# Mutating a nanobody against a Sphingomonas DUF4402 protein

The target is a DUF4402 domain-containing protein from Sphingomonas: MKMFARLFICVSATLMPAAVMAQTSASGTGSLTVIQPLTITKNADLQFGSVVRPVSAAGAVAVAVTGARTVTGDIQALASGDTPQAARFTISGEGGHALSVTIPASFTLANGAQSLVVTTTNNLTGALSAQTLSGTAGGAGTLDVRVGGTVALATTTPAGLYTGAFTVSTAYN

The starting nanobody, numbered sequentially along its chain: QVQLVESGGGLVQAGGSLRLSCAASGFTISNVLMYWYRQAPGKEREWVAAIIPPGDITEYADSVKGRFTISRDNAKNTVYLQMNSLKPEDTAVYYCYVLYPEEYWGQGTQVTVSA

The predicted pose of the binder on its target:
């Protein structure tokens, strides 16, 4: 006679829900525009042809951007020798894109120690620094550049061949 | 655009002097052949003087040699004609002229030389 009380030990495991870490994100984008390189091609040199020096009145020889030659004073223009022509260049690149063109205002023709000055003209309208290629973006574009000039001759200008170089340059804006 | 504007004409007695000016715009005169021409009543336009680059060589019609002097001031973009010992035969409209590469004429300035 006498029954003992039983002690029960319960271990309670508490299950906590795992916290899911909320991630925050933002998407960015990248972009790159690729355009065609500028090229410049010389199609023709500036040629004044052959003239007879003035005898009694100084004169000029002019070649327009159209290639037409005009003379003043008593200069006699000859049909022999080089055909008079304007210089011609083709600029090619990204259609419709803005560009700058550099054309020297003058350059020198030399014959040994003797020199003549060419004053240049061109066919471009508006500022040379604010030109535009033909066409539209995504396609090819061009710009036709023509360079004419004027040379003064005195009655004392030494005879001979006068030659010189000039540079036309271009860059995208 | 190229433009030439003459000034300095007027009435002067024989033996007197005048200085004409030609103000240029639309181009720089420094490397360009510049001319003076004149036209008397009922006559063809005739060459008077030229100033020739480089070095500003000057050339004159025989009728004005020793009396007229062409010069330029590149800073003012202006050509001058100094006319001394004026004669009644110098009475004309005086024009500034350039080939660049087209022909350009000024409007002219009247010079009248009284006996």
């Amino acid at each position: 006679m006498k029954m003992f009380a039983r002690l029960f030990i319960c271990v309670s495991a508490t299950l906590m829900p795992a916290a899911v870490m909320a991630q925050t994100s933002a998407s960015g984008t990248g972009s790159l525009t690729v355009i065609q390189p500028l090229t410049i091609t010389k199609n023709a040199d500036l040629q004044f042809g052959s003239v007879v020096r003035p005898v009694s009145a100084a004169g000029a020889v002019a070649v327009a951007v159209t290639g037409a030659r005009t003379v003043t004073g008593d200069i006699q223009a000859l049909a022999s020798g080089d055909t008079p022509q304007a210089a011609r260049f083709t600029i090619s690149g990204e259609g419709g894109h803005a560009l700058s063109v550099t054309i020297p205002a003058s350059f020198t023709l030399a014959n040994g120690a003797q020199s003549l000055v060419v004053t240049t003209t061109n066919n471009l309208t508006g500022a040379l620094s604010a030109q535009t290629l033909s066409g539209t973006a995504g396609g090819a574009g061009t710009l036709d550049v023509r360079v004419g000039g004027t040379v003064a001759l005195a009655t004392t200008t030494p005879a001979g061949l006068y030659t010189g170089a000039f540079t036309v340059s271009t860059a995208y804006n | 655009q190229v433009q030439l504007v003459e000034s300095g004409g007027g009435l002067v007695q024989a033996g007197g002097s005048l200085r004409l000016s030609c103000a240029a715009s639309g181009f720089t005169i420094s490397n360009v052949l510049m001319y003076w021409y004149r036209q008397a009543p009922g006559k063809e336009r005739e060459w008077v003087a030229a100033i020739i680059p480089p070095g500003d060589i000057t050339e004159y019609a025989d009728s004005v040699k020793g009396r007229f002097t062409i010069s330029r001031d590149n800073a003012k973009n202006t050509v001058y004609l100094q006319m001394n010992s004026l004669k009644p035969e110098d009475t004309a409209v005086y024009y500034c002229y350039v080939l660049y590469p087209e022909e350009y004429w000024g409007q002219g300035t009247q010079v009248t030389v009284s006996a």

Every structure here, and every gain, loss or tie, is computed rather than measured.

## Glu59→Leu

Can leucine replace the nanobody's Glu59? This CDR2 residue hydrogen-bonds to the target's Thr155 and to the backbone at Ala58 and Thr155.

Predicted binding is sharply reduced, and the mutant cannot be placed reliably. Leucine's side chain forms no hydrogen bonds, so it probably leaves those polar groups without a partner.

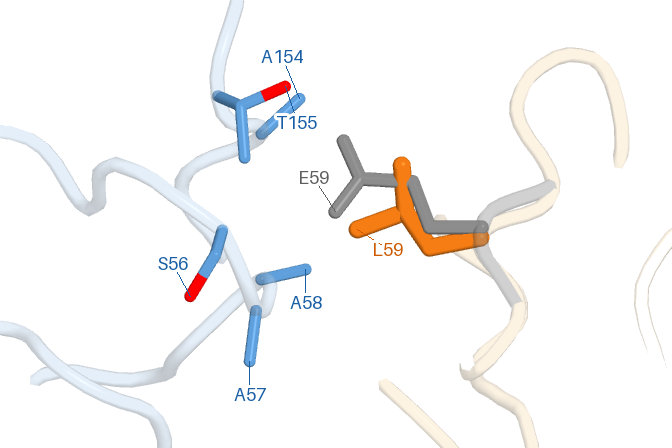
Glu59→Leu overlaid on the earlier pose near target Ala58 and Thr155, with the old side chain gray, the new one orange and target residues blue. In every panel, a dashed line is a polar contact in that particular model; the text goes by what most predictions agree on, which may be fewer bonds.

## Leu99→Gln

Does glutamine suit position 99 in CDR3? The leucine there rests against target Ala60, Ala62, Thr70 and Thr72.

The mutant ranks far worse and has no dependable pose. This patch is rich in methyl groups, which likely repay a buried amide poorly for the water it gives up.

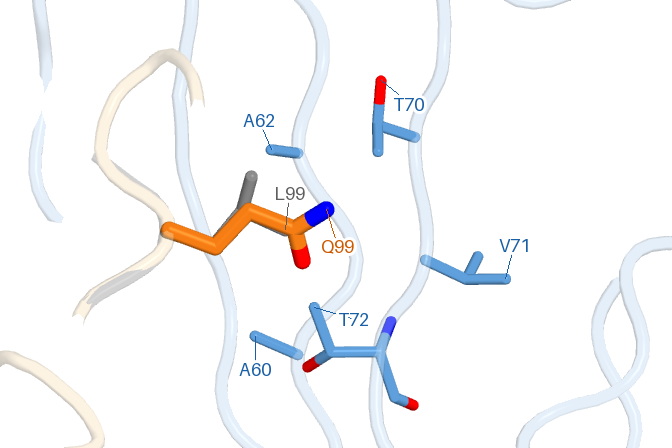
Leu99→Gln overlaid on the earlier pose, beside target Ala60, Ala62, Thr70 and Thr72.

## Tyr35→Asn/Pro54→His/Glu59→Asp

What happens when CDR1 and CDR2 change together? Tyr35 hydrogen-bonds to target Thr72 and the Ala58 backbone, Pro54 touches target Val117, and Glu59 holds target Ala58 and Thr155.

Computed binding goes down steeply, leaving the pose uncertain. The shorter Asn35 and Asp59 may fall short of their partners, but no single mutation can be blamed.

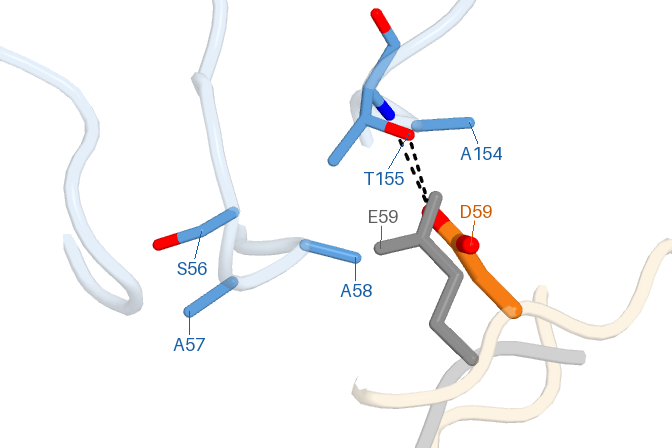
Glu59→Asp near target Ala58, Ala154 and Thr155.

## Leu33→Trp

How does tryptophan fare at CDR1 position 33, where leucine meets target Gly59, Ala60 and Ala152?

It makes a much poorer predicted binder, with no trustworthy pose. Such small target residues bring the backbone close, probably leaving no room for an indole ring.

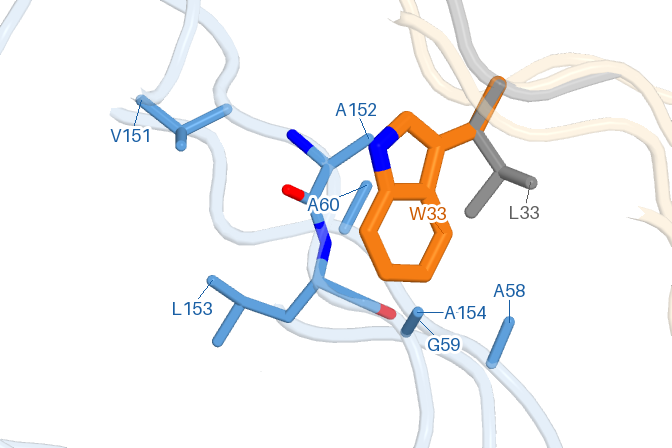
Leu33→Trp overlaid on the earlier pose, facing target Gly59, Ala60 and Ala152.

## Glu59→Arg

Can arginine take over Glu59's hydrogen bonds to target Ala58 and Thr155?

The mutant is far inferior by the score, and its placement is unresolved. Glutamate accepts hydrogen bonds while arginine donates them, so the site seems to need an acceptor of the right reach.

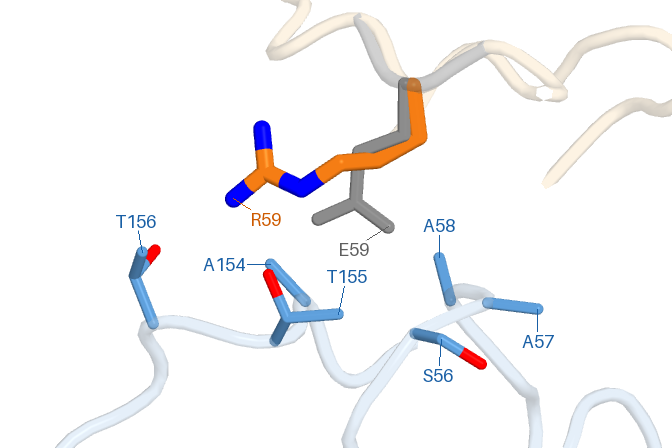
Glu59→Arg overlaid on the earlier pose, near target Ala58 and Thr155.

## Leu33→Ala

What if Leu33, lying against target Gly59, Ala60 and Ala152, shrinks to alanine?

Predicted binding is greatly improved, and this becomes the working design. Ala33 only grazes target Ala152. The nanobody's Tyr35 trades its hydrogen bonds to target Ala58 and Thr72 for one to the Gly59 backbone, while framework Trp47 takes over from Ile52 against target Ala58. Together with the tryptophan result, this suggests that less bulk lets the surfaces settle together.

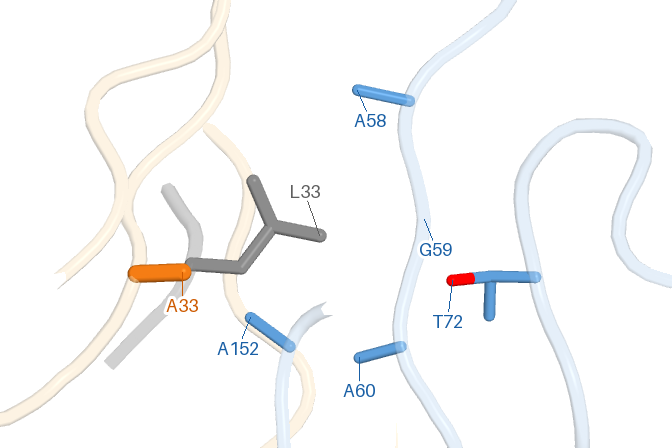
Leu33→Ala opposite target Gly59, Ala60 and Ala152.

## Pro101→Asp

Is a charge tolerated in place of CDR3's Pro101, which in the working design touches target Thr121?

The mutant ranks far worse. Asp101 still touches Thr121, so the contacts do not explain the drop. Proline may be holding the loop in shape.

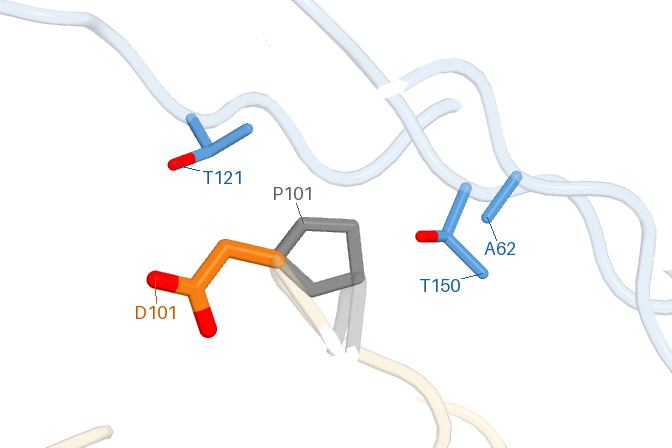
Pro101→Asp near target Ala62, Thr121 and Thr150.

## Pro54→Tyr

What does an aromatic ring do at CDR2 position 54, where proline now lies against target Ser115 and Val117?

Computed binding goes down. Tyr54 keeps Val117 but not Ser115, and the nanobody's Asn31 loses Val117, although Glu59, Leu99 and Pro101 gain contacts. The ring may sit awkwardly in this version of the loop.

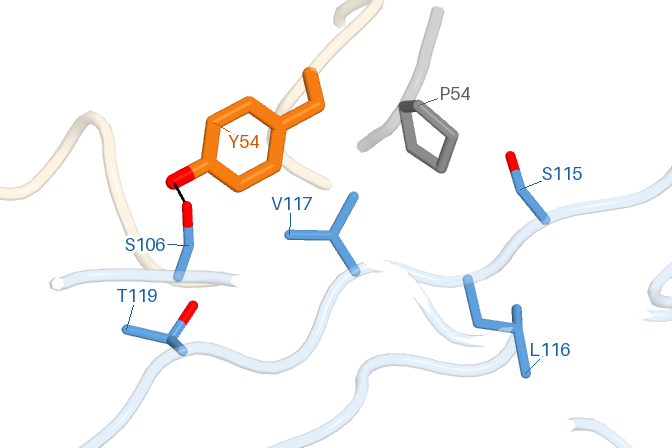
Pro54→Tyr beside target Ser115, Leu116 and Val117.

## Tyr100→Leu

Does CDR3 need the ring of Tyr100, which leans on target Thr119?

The leucine mutant is a better predicted binder and becomes the working design. Leu100 merely brushes target Thr119, Thr121 and Thr150, but its neighbor Pro101 now reaches target Ala62, Val63 and Ala64. The smaller side chain probably lets the loop lie closer to that strand.

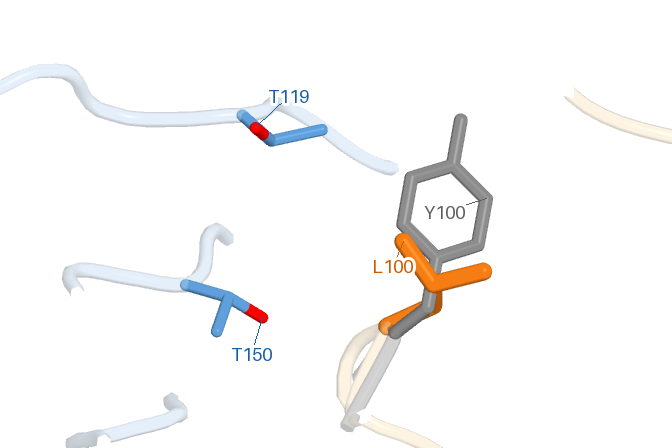
Tyr100→Leu near target Thr119 and Thr150.

## Asn31→Ser/Tyr35→Leu/Pro53→Val

How do serine, leucine and valine do at these CDR1 and CDR2 positions? Asn31 hydrogen-bonds to target Ser106 and, through its backbone, Thr119. Tyr35 bonds to the target's Gly59 backbone, and both Asn31 and Pro53 touch target Val117.

Predicted binding is heavily reduced. Ser31 keeps only the backbone bond, Leu35 hardly reaches target Ala58, and Val53 stays on Val117. The lost hydrogen bonds are a plausible cause, though the mutations are not separated.

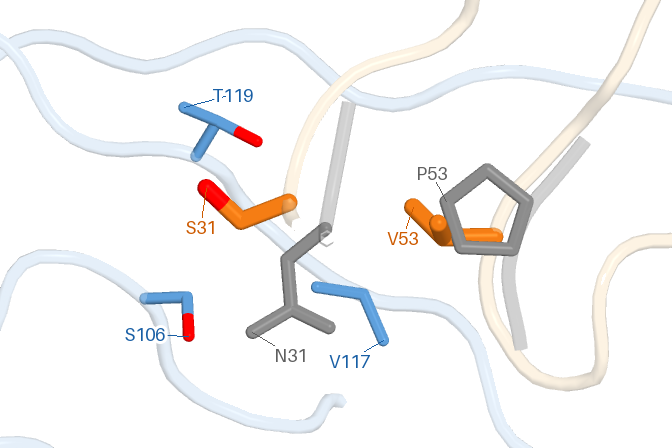
Asn31→Ser and Pro53→Val near target Ser106, Val117 and Thr119.

## Ile52→Phe

Can phenylalanine stand in for CDR2's Ile52, which covers target Ala152 and Ala154?

By the score, the mutant is far inferior. Phe52 adds target Ala58 and Leu153, but the nanobody's Tyr35 loses Ala58 and its Pro54 loses target Ser115. The ring may be gaining contact by displacing its neighbors.

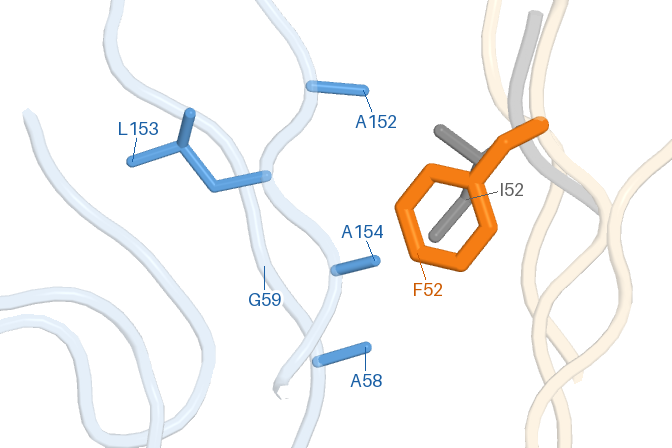
Ile52→Phe among target Ala58, Ala152, Leu153 and Ala154.

## Pro101→Asp beside Leu100

Does aspartate behave differently now that Pro101 spans target Ala62, Val63, Ala64 and Thr121?

Again it ranks far worse, this time without a credible pose. A carboxylate likely suits this mostly nonpolar patch badly, and the loop also loses proline's stiffness.

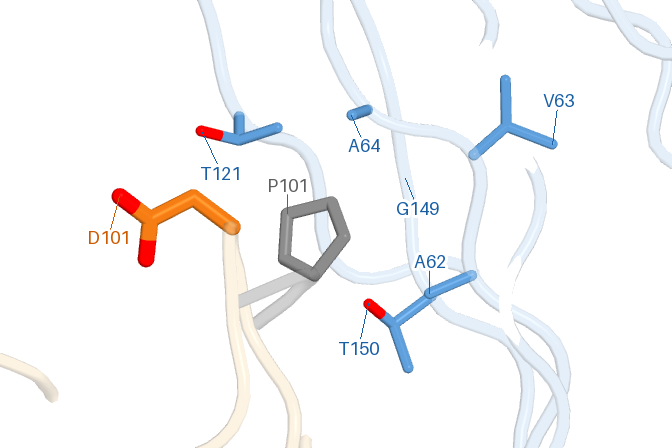
Pro101→Asp overlaid on the earlier pose, near target Ala62, Val63, Ala64 and Thr121.

## Ile52→Phe/Pro53→Asn/Pro54→Tyr

What if this stretch of CDR2 changes all at once? Ile52 contacts target Ala152 and Ala154, both prolines touch target Val117, and Pro54 also meets target Ser115.

Computed binding goes up, and the mutant becomes the working design. Phe52 adds target Leu153, and Asn53 hydrogen-bonds to target Thr119. Tyr54 lies along target Leu116 and Val117 and bonds to the Ala152 backbone. The nanobody's Asn31 gives up its bond to target Ser106.

Phe52 and Tyr54 each ranked worse alone, so the gain appears to depend on context. Replacing both prolines may free the loop to seat both rings, but Asn53 is untested by itself.

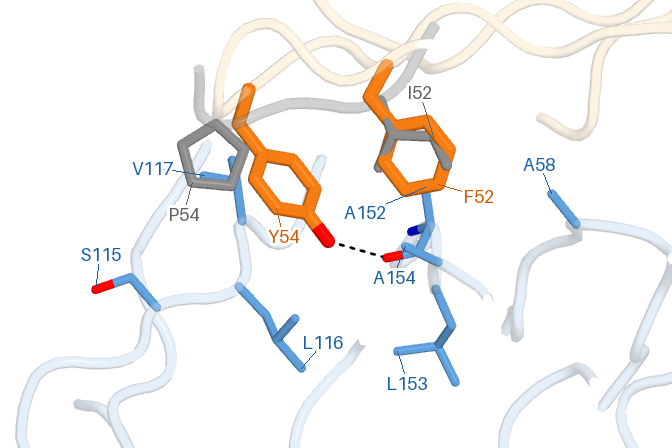
Ile52→Phe and Pro54→Tyr near target Leu116, Val117, Ala152 and Leu153.

## Phe52→Leu/Asn53→Thr/Tyr54→Pro

Can smaller residues serve here? Phe52 covers target Ala152 through Ala154, Asn53 bonds to target Thr119, and Tyr54 links target Leu116 and Val117 with Ala152.

The result is a much poorer predicted binder. Leu52 retains only Ala154, Thr53 skims Val117, and Pro54 touches Val117 alone. Losing both hydrogen bonds and the aromatic surface probably accounts for it, in unknown shares.

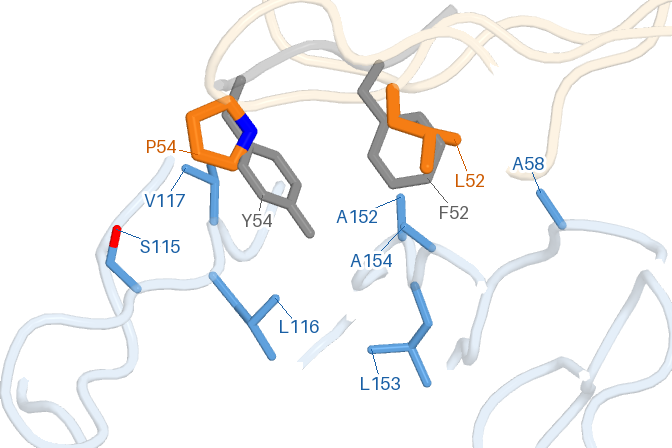
Phe52→Leu and Tyr54→Pro near target Val117, Ala152 and Ala154.

## Tyr54→Lys

Could lysine do the work of Tyr54, which contacts target Leu116 and Val117 and bonds to the Ala152 backbone?

Predicted binding is reduced. Lys54 keeps Val117 and hydrogen-bonds to the side chain and backbone of target Ser115, but loses Leu116 and Ala152. In this loop, a ring that bridges two strands seems worth more than those new bonds.

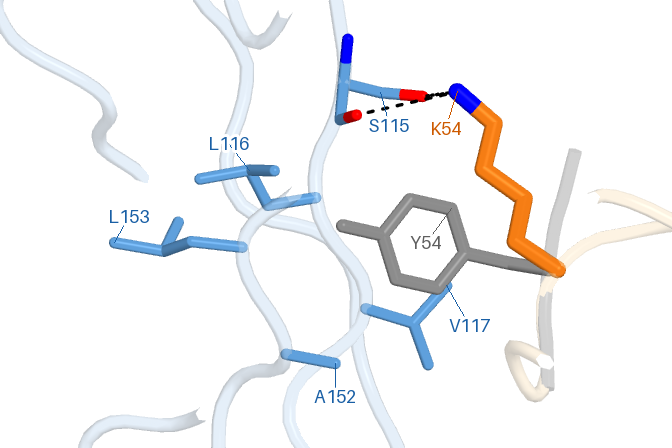
Tyr54→Lys near target Ser115, Leu116, Val117 and Ala152.

## Asn53→Thr/Tyr54→Pro/Leu99→Ile

What if Phe52 stays while its neighbors and CDR3 change? Asn53 and Tyr54 bond to target Thr119 and Ala152, and Leu99 sits among target Ala60, Ala62, Thr70, Thr72 and Thr150.

This mutant ranks far worse. Both CDR2 bonds disappear, Ile99 keeps only Ala62, and the nanobody's Tyr97 leaves target Thr72. Isoleucine's earlier branch may fit the patch poorly, but the CDR2 mutations could explain the drop too.

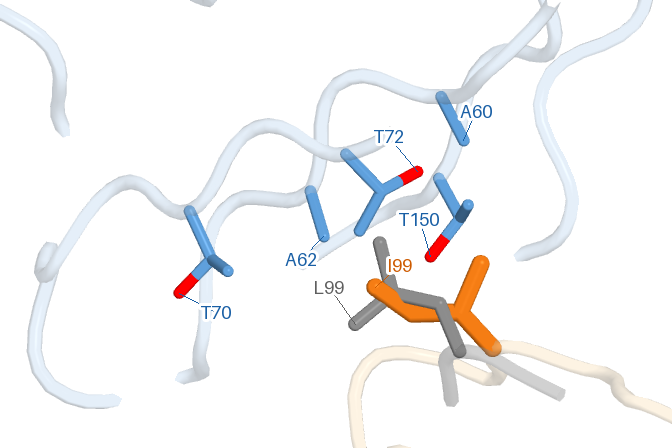
Leu99→Ile near target Ala60, Ala62, Thr70, Thr72 and Thr150.

## Val32→Thr

Does a hydroxyl matter at CDR1 position 32, where valine now makes only glancing contact with target Thr119?

Predicted binding is essentially unchanged, and the working design keeps valine. Thr32 has a similar shape and touches Thr119 just as lightly, which likely explains the tie.

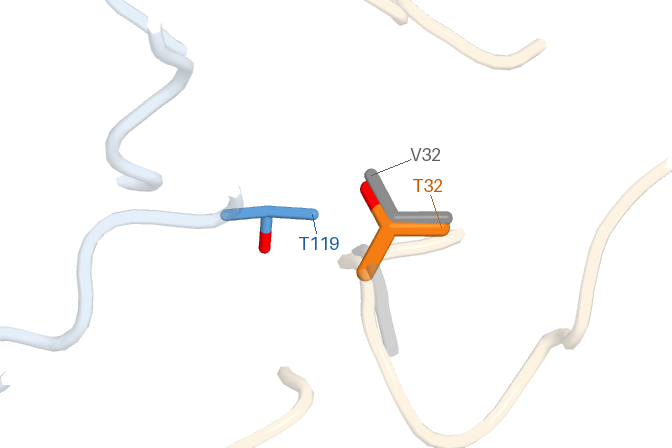
Val32→Thr beside target Thr119.

## What the target wants

The best design carries Leu33→Ala/Ile52→Phe/Pro53→Asn/Pro54→Tyr/Tyr100→Leu. It ranks far better than the start, and its interface is modelled with confidence.

Its sequence is: QVQLVESGGGLVQAGGSLRLSCAASGFTISNVAMYWYRQAPGKEREWVAAIFNYGDITEYADSVKGRFTISRDNAKNTVYLQMNSLKPEDTAVYYCYVLLPEEYWGQGTQVTVSA

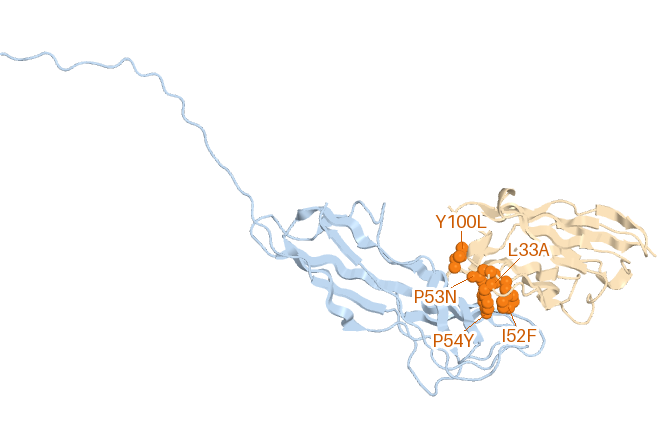
The final complex, with the target pale blue, the nanobody pale orange and side chains that differ from the start as orange spheres.

The predictions favor a close fit to a surface rich in alanine and threonine. That means a small side chain at nanobody position 33 and leucine over tyrosine at 100. In CDR3, they favor nonpolar Leu99 against target Ala60, Ala62, Thr70, Thr72 and Thr150, with Pro101 along target Ala62 through Ala64.

In CDR2, they favor Phe52, Asn53 and Tyr54 as a set, covering target Leu116, Val117 and Ala152 through Ala154 and bonding to Thr119. Glu59 supplies a hydrogen-bond acceptor for target Thr155. Tyr35's bond to target Gly59, Asn31's backbone bond to Thr119, and the rings of Trp47 and Tyr97 complete the modelled interface, though none is tested alone.

The predictions argue against bulk at 33, glutamine at 99, aspartate at 101, leucine or arginine at 59, lysine at 54, and adding either CDR2 ring on its own.